# Fitting a minibinder to a hemerythrin-domain surface

The site on this target, a hemerythrin HHE cation binding domain-containing protein from Actinomycetes, posed a problem of mixed chemistry. Its helices displayed aromatic and aliphatic side chains next to charged ones, so a binder had to cover greasy surface without stranding polar groups away from water.

Target sequence: MTITDYFTETFRAEHRQVRDLLLALIAAFRAGDPRRISALVSALSAATGPHFRYEEEAMYPVLVSVFGREYVDKLLSDHDGTIRNVRELAELAELYRPADLYWPDEPDEAQAAWGIELTREILPHVSDCDGLSLMVETLPEDDVVHILATRDVARESNLDLLTWAGTVRGRHV

Starting minibinder, 65 residues: MKELKELVKEGVKEYRELAKEEGTFNYFGLINYVFGFMKEHGMLKNPEVRREVVKYIKEEFKKLR

A model of the two together, with the target as the first chain:
């Protein structure tokens, strides 16, 4: 198994994890399950933080060098949209945390519909980004090694999405 | 068999028709569609051919701006 095959296999696995979290979150809103909503939003932010970080710090700059800046503009716009939606989802999840001596109410119909919409809007980016594994096959191995090294640092730092986004103030390749 | 450049142009035409119907034309979609099209036809097994395909896609995109 080549280093490129290893990267693409694990890159696709990360996207499957995020996709599964998004689908589970939609189901949790439909079920009106406030504890599961809160847990899944936290898990989503935790999974996407290191993933977005190494994409923006290493992978997208390499793709720009091959395909040009315009190639990643959509991906960066989708990242900005995802960060906004996860922030709104986190705000919704705060309404559902136990506060005192009693359990939170279930989301009302409008809150559930809004949460589903916010979550559903992220799915196209996951699908688009998963397709990047095909483009990585065009990269020299040295670039793939660099991306993997940056991924290791991002995983070690383990900043969730909203914490990481707060430190970078914008999206760059 | 058609020349590599002509196959790239054919993939670009197909993407334009799909994107026009959906109103979603963009560079990201073009690159991904045409690259996948060439790979499905077995044209991307050689690394040097892959690099030429990328070059031709960039050339076609410049014409469409």
């Amino acid at each position: 198994m080549t280093i490129t095959d290893y990267f693409t296999e694990t890159f696709r696995a990360e996207h499957r994890q995020v996709r599964d979290l998004l689908l589970a979150l939609i189901a949790a809103f439909r079920a009106g399950d406030p504890r599961r909503i809160s847990a899944l939003v936290s898990a989503l932010s935790a999974a996407t933080g290191p993933h977005f970080r190494y994409e923006e710090e290493a992978m997208y700059p390499v793709l720009v060098s091959v395909f040009g800046r315009e190639y990643v503009d959509k991906l960066l716009s989708d990242h900005d949209g995802t960060i906004r939606n996860v922030r709104e989802l986190a705000e919704l999840a705060e309404l559902y945390r136990p506060a005192d001596l009693y359990w939170p109410d279930e989301p009302d119909e409008a809150q559930a519909a809004w949460g589903i919409e916010l979550t559903r809007e992220i799915l196209p980016h996951v699908s688009d980004c998963d397709g990047l594994s095909l483009m990585v096959e065009t990269l020299p191995e040295d670039d793939v090694v660099h991306i993997l090294a940056t991924r290791d640092v991002a995983r070690e730092s383990n900043l969730d999405l909203l914490t990481w986004a707060g430190t970078v103030r914008g999206r760059h390749v | 068999m058609k020349e590599l450049k002509e196959l790239v142009k054919e993939g670009v035409k197909e993407y334009r028709e799909l994107a026009k119907e959906e109103g979603t034309f963009n560079y990201f979609g073009l690159i991904n569609y045409v690259f996948g099209f060439m790979k499905e036809h077995g044209m991307l097994k050689n690394p040097e051919v892959r690099r030429e395909v990328v070059k031709y896609i960039k050339e076609e995109f410049k014409k469409l701006r």

All structures and binding outcomes described here were computed rather than measured.

The site combined two stretches of the target, one including F67 and Y71 and the other L134, M135 and T138. The binder initially met them mainly with helix 2. Each trial was compared with the baseline, the best design up to that point, and every swap was made in the binder.

## 1. N32->A

With N32->A in helix 2, the design scored below the baseline. The asparagine had hydrogen-bonded to target Y71, which alanine's methyl group cannot do. Losing that bond may have mattered, though the variant could not be placed reliably on the target.

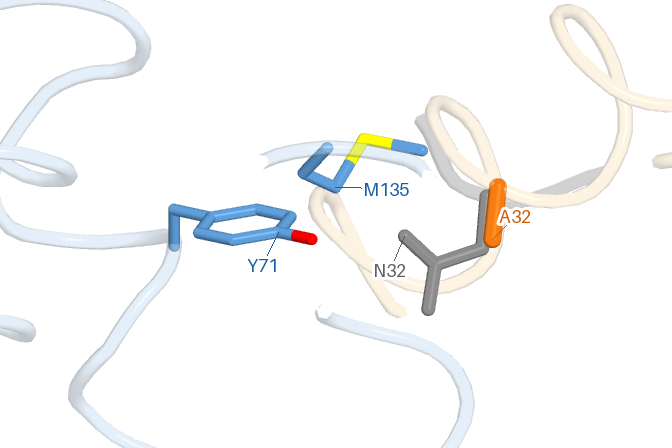
N32->A overlaid on the earlier pose near target Y71 and M135, with the old side chain gray, the new one orange and target residues blue. Dashes in these pictures mark polar contacts in a single prediction; the text goes by what most predictions agree on, which may be fewer bonds.

## 2. G11->A

The helix 1 swap G11->A left predicted binding about the same and was not kept. Alanine generally suits a helix better than glycine, but neither residue made steady contact with the target.

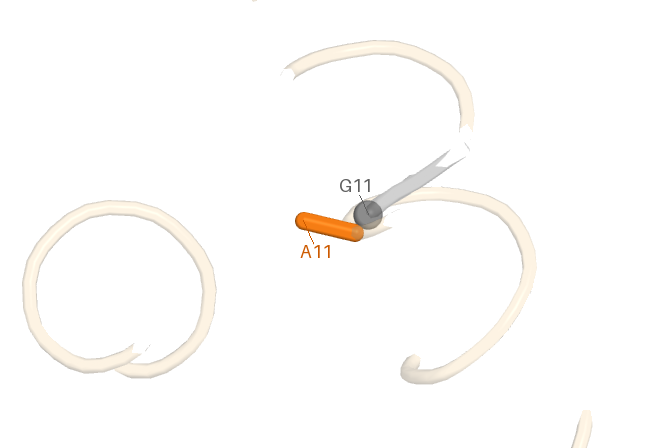
G11->A, with no target residue close enough to draw.

## 3. F28->I

F28->I, in helix 2, was predicted to weaken binding. The phenylalanine had lain against target Y71, K74, L75, D128 and L132, whereas the variant had no dependable pose. A shorter, branched side chain probably could not cover the surface spanned by the flat ring.

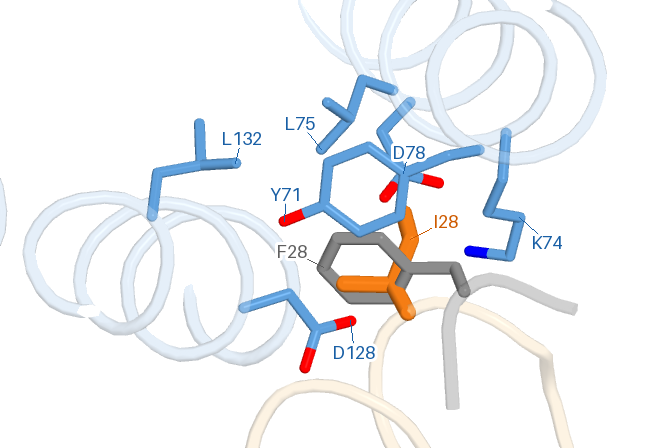
F28->I among target Y71, K74, L75, D128 and L132.

## 4. I31->V

The design carrying I31->V in helix 2 was predicted to bind more tightly and became the baseline. Both residues rested against target F67 and Y71, so the contacts did not explain the gain. Valine, smaller by one carbon, may have fitted more comfortably beside those rings.

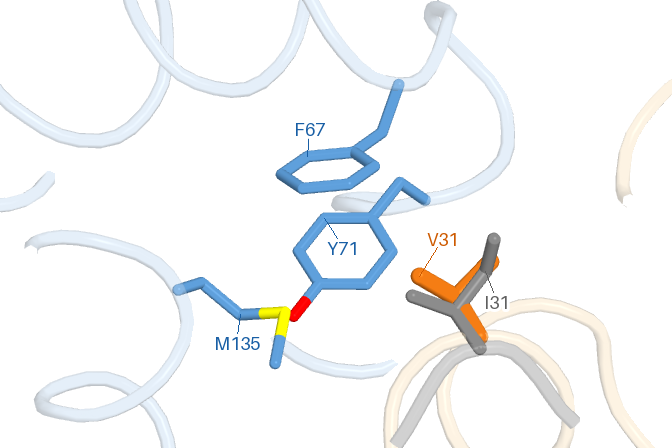
I31->V beside target F67, Y71 and M135.

## 5. F28->K, F35->R, R50->F and K58->R

Together, F28->K and F35->R in helix 2 and R50->F and K58->R in helix 3 scored far below the baseline. No reliable pose emerged. F28 had covered the patch around target L75, and F35 had met target F67, M135 and T138. R50 had also touched target T138, while K58 only grazed the site. Putting charges in place of both rings was a plausible cause, although no swap was isolated.

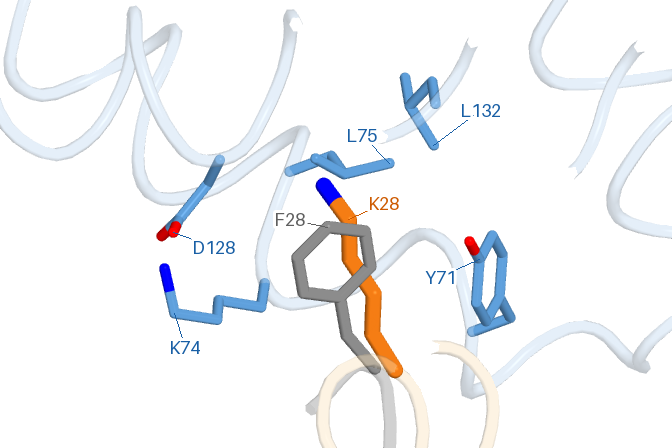
F28->K overlaid on the earlier pose, near target Y71, K74, L75, D128 and L132.

## 6. F28->Y and F35->D

Pairing F28->Y with F35->D gave a design predicted to bind far more weakly. Its position on the target was uncertain. Aspartate would have brought a negative charge to the spot where F35 touched the nonpolar target residues F67 and M135. That was probably costly, but the tyrosine could also have contributed.

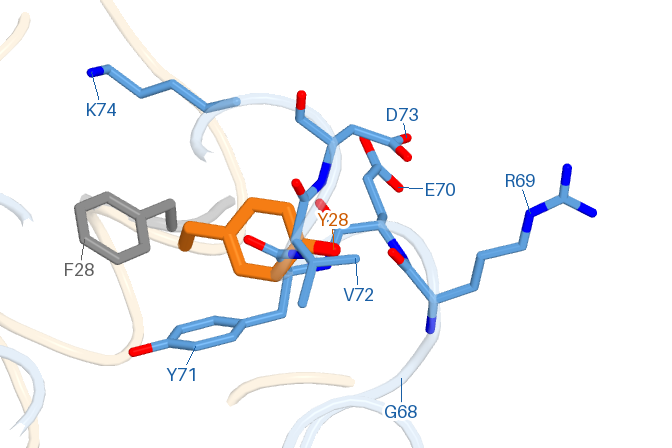
F28->Y overlaid on the earlier pose, with target residues G68 through K74.

## 7. F61->W

F61->W, in helix 3, scored far above the baseline and was carried forward. Phenylalanine had only brushed target E70, while tryptophan lay against it and formed a hydrogen bond to it. The indole offers a broader face and an NH donor suited to a carboxylate, which may explain the gain.

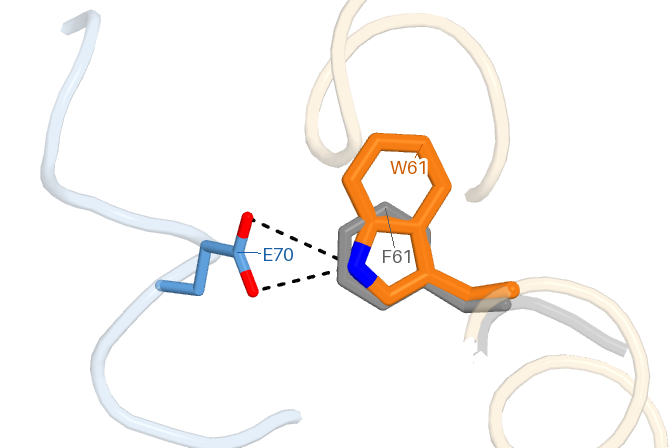
F61->W next to target E70.

## 8. Y27->H

Predicted binding weakened with Y27->H in helix 2. Both rings contacted target E70 and Y71, but the hydrogen bond moved from the backbone of target F67 to that of Y71. Histidine was perhaps too short to reach the original partner. A new bond from binder K58 to the backbone of target V66 evidently did not compensate.

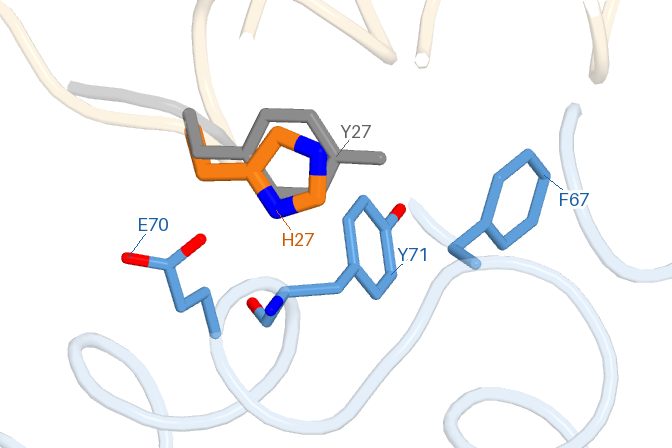
Y27->H beside target F67, E70 and Y71.

## 9. N32->H, K39->R, P47->R and R50->S

The combination of N32->H and K39->R in helix 2 with P47->R and R50->S in helix 3 scored above the baseline, and all four were kept. H32 preserved the hydrogen bond to target Y71 and extended its packing to target L132 and M135. R39, like the lysine, touched target L134 and formed a salt bridge with E137.

Where proline had made no lasting contact, R47 lay along target T138, L139 and P140. S50 only skimmed the surface, but binder R51 gained a hydrogen bond to the backbone of target T138. Broader coverage probably helped, though no single swap could be credited.

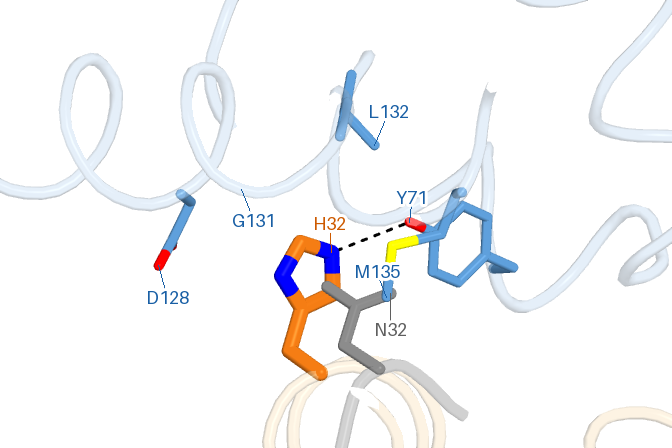
N32->H among target Y71, D128, G131, L132 and M135.

## 10. G36->F and E40->D

With G36->F and E40->D in helix 2, the design was predicted to bind more tightly and became the baseline. Glycine had scarcely reached target L134, whereas F36 covered both it and target G131, whose lack of a side chain leaves room for a ring. Position 40 made no steady contact either way, making F36 the likelier, though unproven, contributor. The gain came even though binder W61 lost its contacts with target E70.

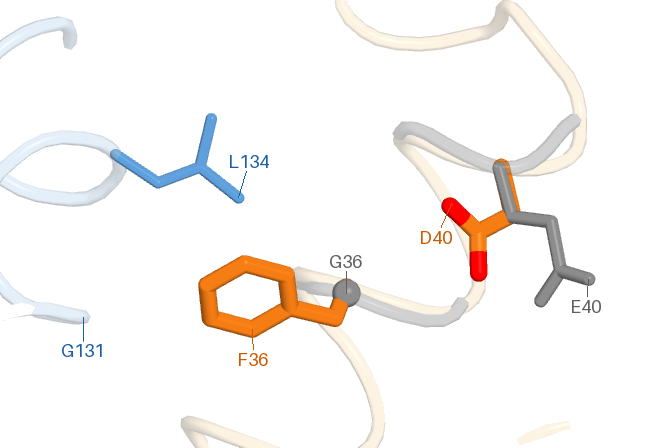
G36->F and E40->D, with target G131 and L134.

## 11. Y27->F, F28->Y, F35->L and R51->L

A design combining Y27->F, F28->Y and F35->L in helix 2 with R51->L in helix 3 fell far below the baseline. F27 and L51 lacked the donors that had bonded to the target backbone at F67 and T138, respectively. The smaller L35 kept target F67 and M135 but no longer reached L134 or T138. These losses may have outweighed new hydrogen bonds from binder Y28 to target D128 and from binder W61 to target E70.

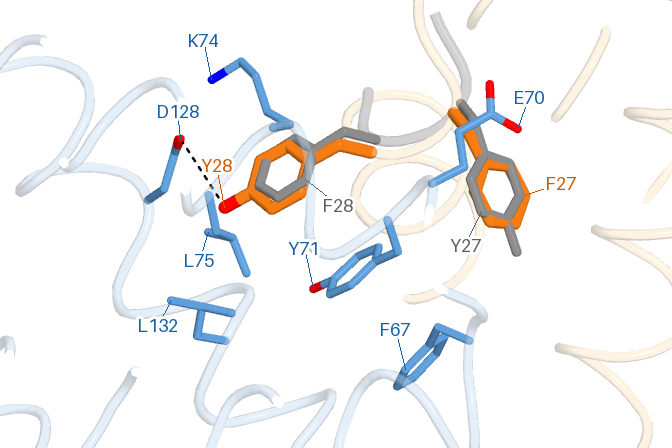
F28->Y and Y27->F near target F67, E70, Y71, K74 and D128.

## 12. F28->Y and F36->I

F28->Y together with F36->I was predicted to bind more weakly. Y28 retained the ring's packing and hydrogen-bonded to target D128, while I36 lost target G131 and hardly reached L134. Poorer coverage there may have hurt, but the effects of the two swaps could not be separated.

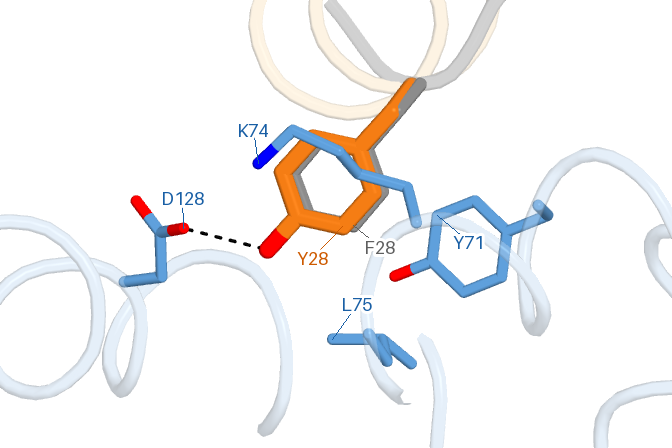
F28->Y beside target Y71, K74, L75 and D128.

## 13. R16->A

R16->A, in helix 1, scored about level with the baseline, which stayed unchanged. Neither side chain engaged the target consistently, so there was apparently little to lose at the interface.

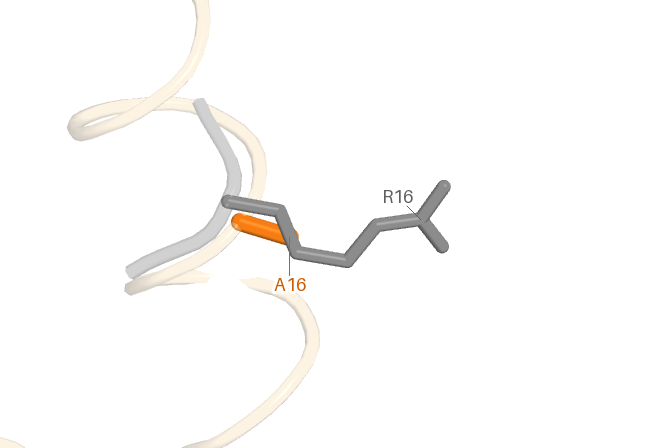
R16->A, with no target residue within drawing range.

## 14. F28->Y

On its own, F28->Y scored below the baseline. Tyrosine still touched target Y71, K74, L75 and D128 and added a hydrogen bond to D128. Among other shifts, binder H32 lost contact with target M135 while binder V31 gained it. The hydroxyl may have disturbed the fit, or cost more to remove from water than its bond repaid. An extra hydrogen bond did not guarantee a better prediction.

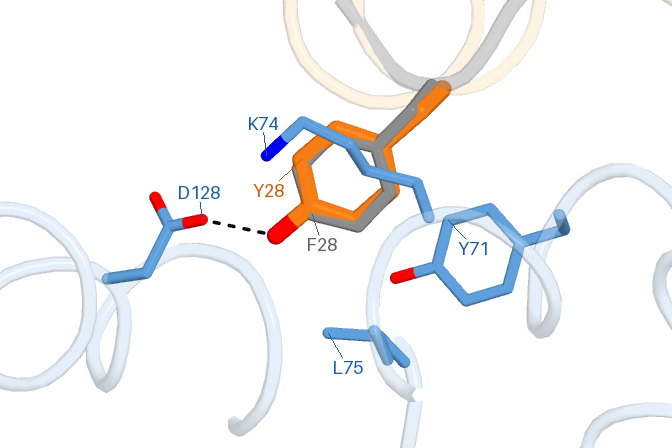
F28->Y with target Y71, K74, L75 and D128 around it.

## 15. L44->H and R51->L

The loop swap L44->H, combined with R51->L, weakened predicted binding. L44 had leaned on target L134, but histidine made no stable contact. L51 touched target T138 yet lost the arginine's bond to that backbone and its packing against target V66. Either swap could have been responsible, and new salt bridges elsewhere did not rescue the design.

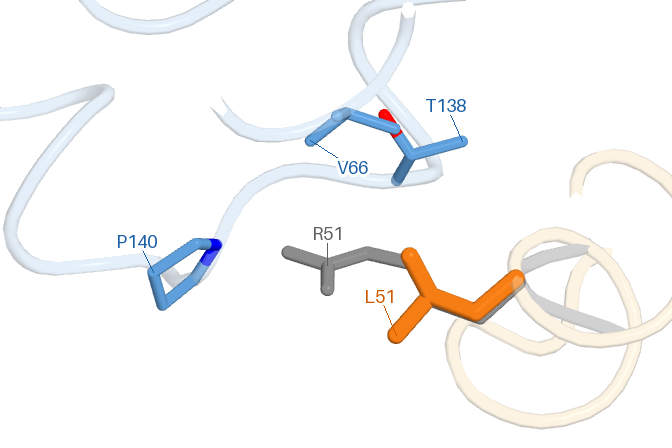
R51->L near target V66, T138 and P140.

## 16. V12->A and L18->I

The prediction hardly moved with V12->A and L18->I, and neither was retained. Both positions lay in helix 1 and lacked steady target contacts before and after.

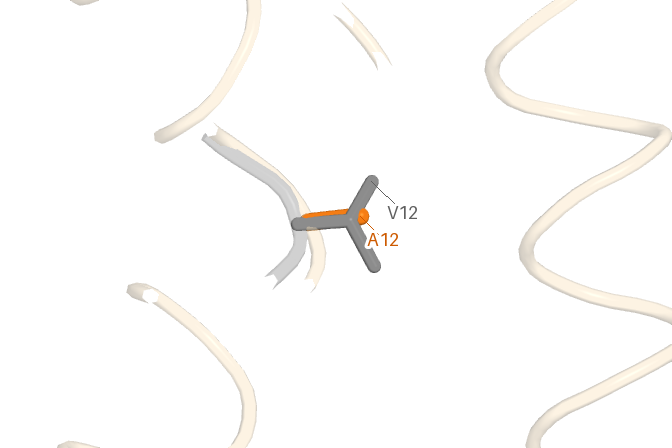
V12->A, with no target residue near enough to show.

## 17. V54->M

V54->M, in helix 3, was predicted to bind far more weakly. Valine had nestled against target V66 and F67, while methionine kept only F67. Binder Y27 also lost its bond to the target F67 backbone and its contact with Y71, and binder V31 came away from F67. The longer side chain seemed to pry apart the neighboring interface.

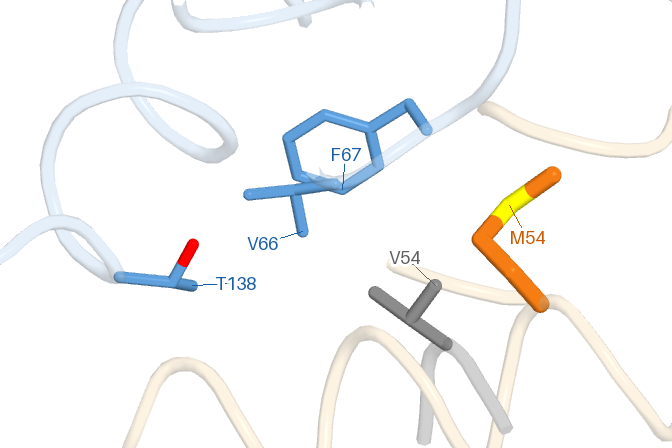
V54->M beside target V66, F67 and T138.

## 18. R16->A and H41->R

Combining R16->A in helix 1 with H41->R in helix 2 scored on a par with the baseline, which was retained. Neither position held a contact with the target. Binder R39 came close to the similarly charged target R12, with no clear net penalty.

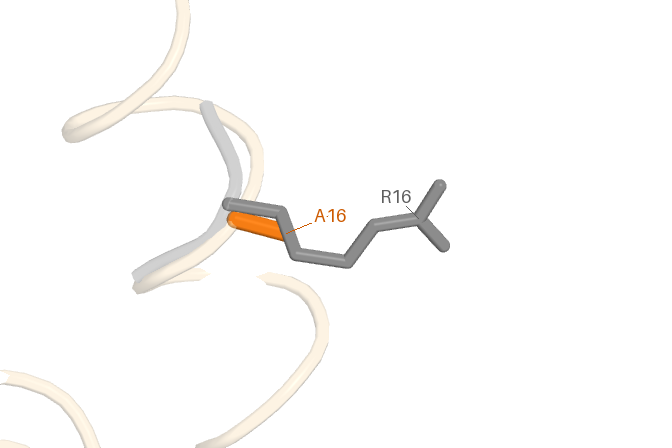
R16->A, with no target residue close enough to appear.

## 19. F36->Y

F36->Y was predicted to bind about as tightly as the baseline and was not adopted. Tyrosine kept the packing against target G131 and L134 and added a hydrogen bond to the G131 backbone. The ring, common to both residues, appeared to matter more than the hydroxyl.

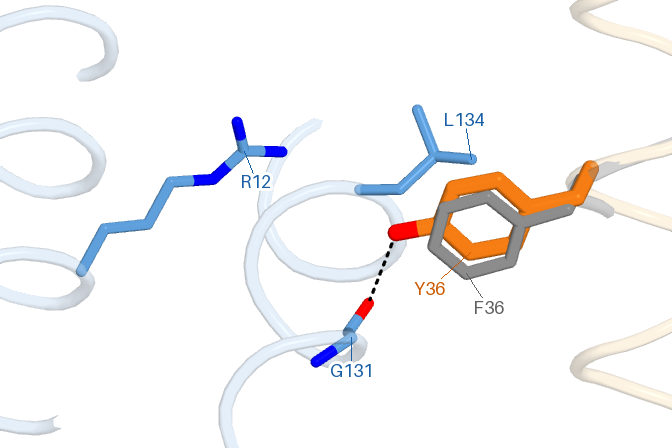
F36->Y near target R12, G131 and L134.

## The resulting design and the target's preferences

The best design came from trial 10 and was predicted to bind far more tightly than the start, with a confidently modelled interface. It carried I31->V, N32->H, G36->F, K39->R, E40->D, P47->R, R50->S and F61->W.

Final sequence: MKELKELVKEGVKEYRELAKEEGTFNYFGLVHYVFFFMRDHGMLKNREVSREVVKYIKEEWKKLR

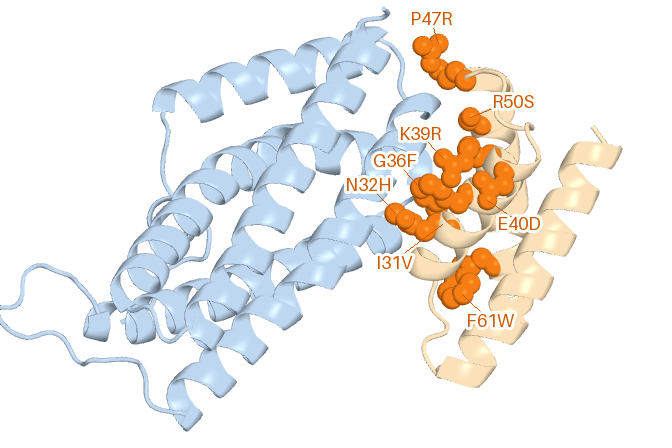
The final complex, with the target pale blue, the binder pale orange and side chains that differ from the start as orange spheres.

The predictions favored a largely aromatic face on binder helix 2. Around target F67 and Y71, that meant tyrosine at 27 to reach the backbone, phenylalanine at 28, a compact valine at 31 and a hydrogen-bonding residue such as histidine at 32. Across target G131 to T138, it meant phenylalanine at 35 and either phenylalanine or tyrosine at 36, with binder R39 and L44 also covering target L134.

On helix 3, the favored designs had arginines at 47 and 51 bonding to the target backbone at L139 and T138, and a small valine at 54 against target V66 and F67, which binder K58 also engaged. Tryptophan at 61 gave a large predicted gain, although its contact with target E70 was absent from the final model.

The predictions argued against isoleucine or tyrosine at 28, histidine at 27, alanine at 32 and methionine at 54. Combined swaps also suggested avoiding charges at 28 and 35 and leucine at 51, while the helix 1 swaps made little difference.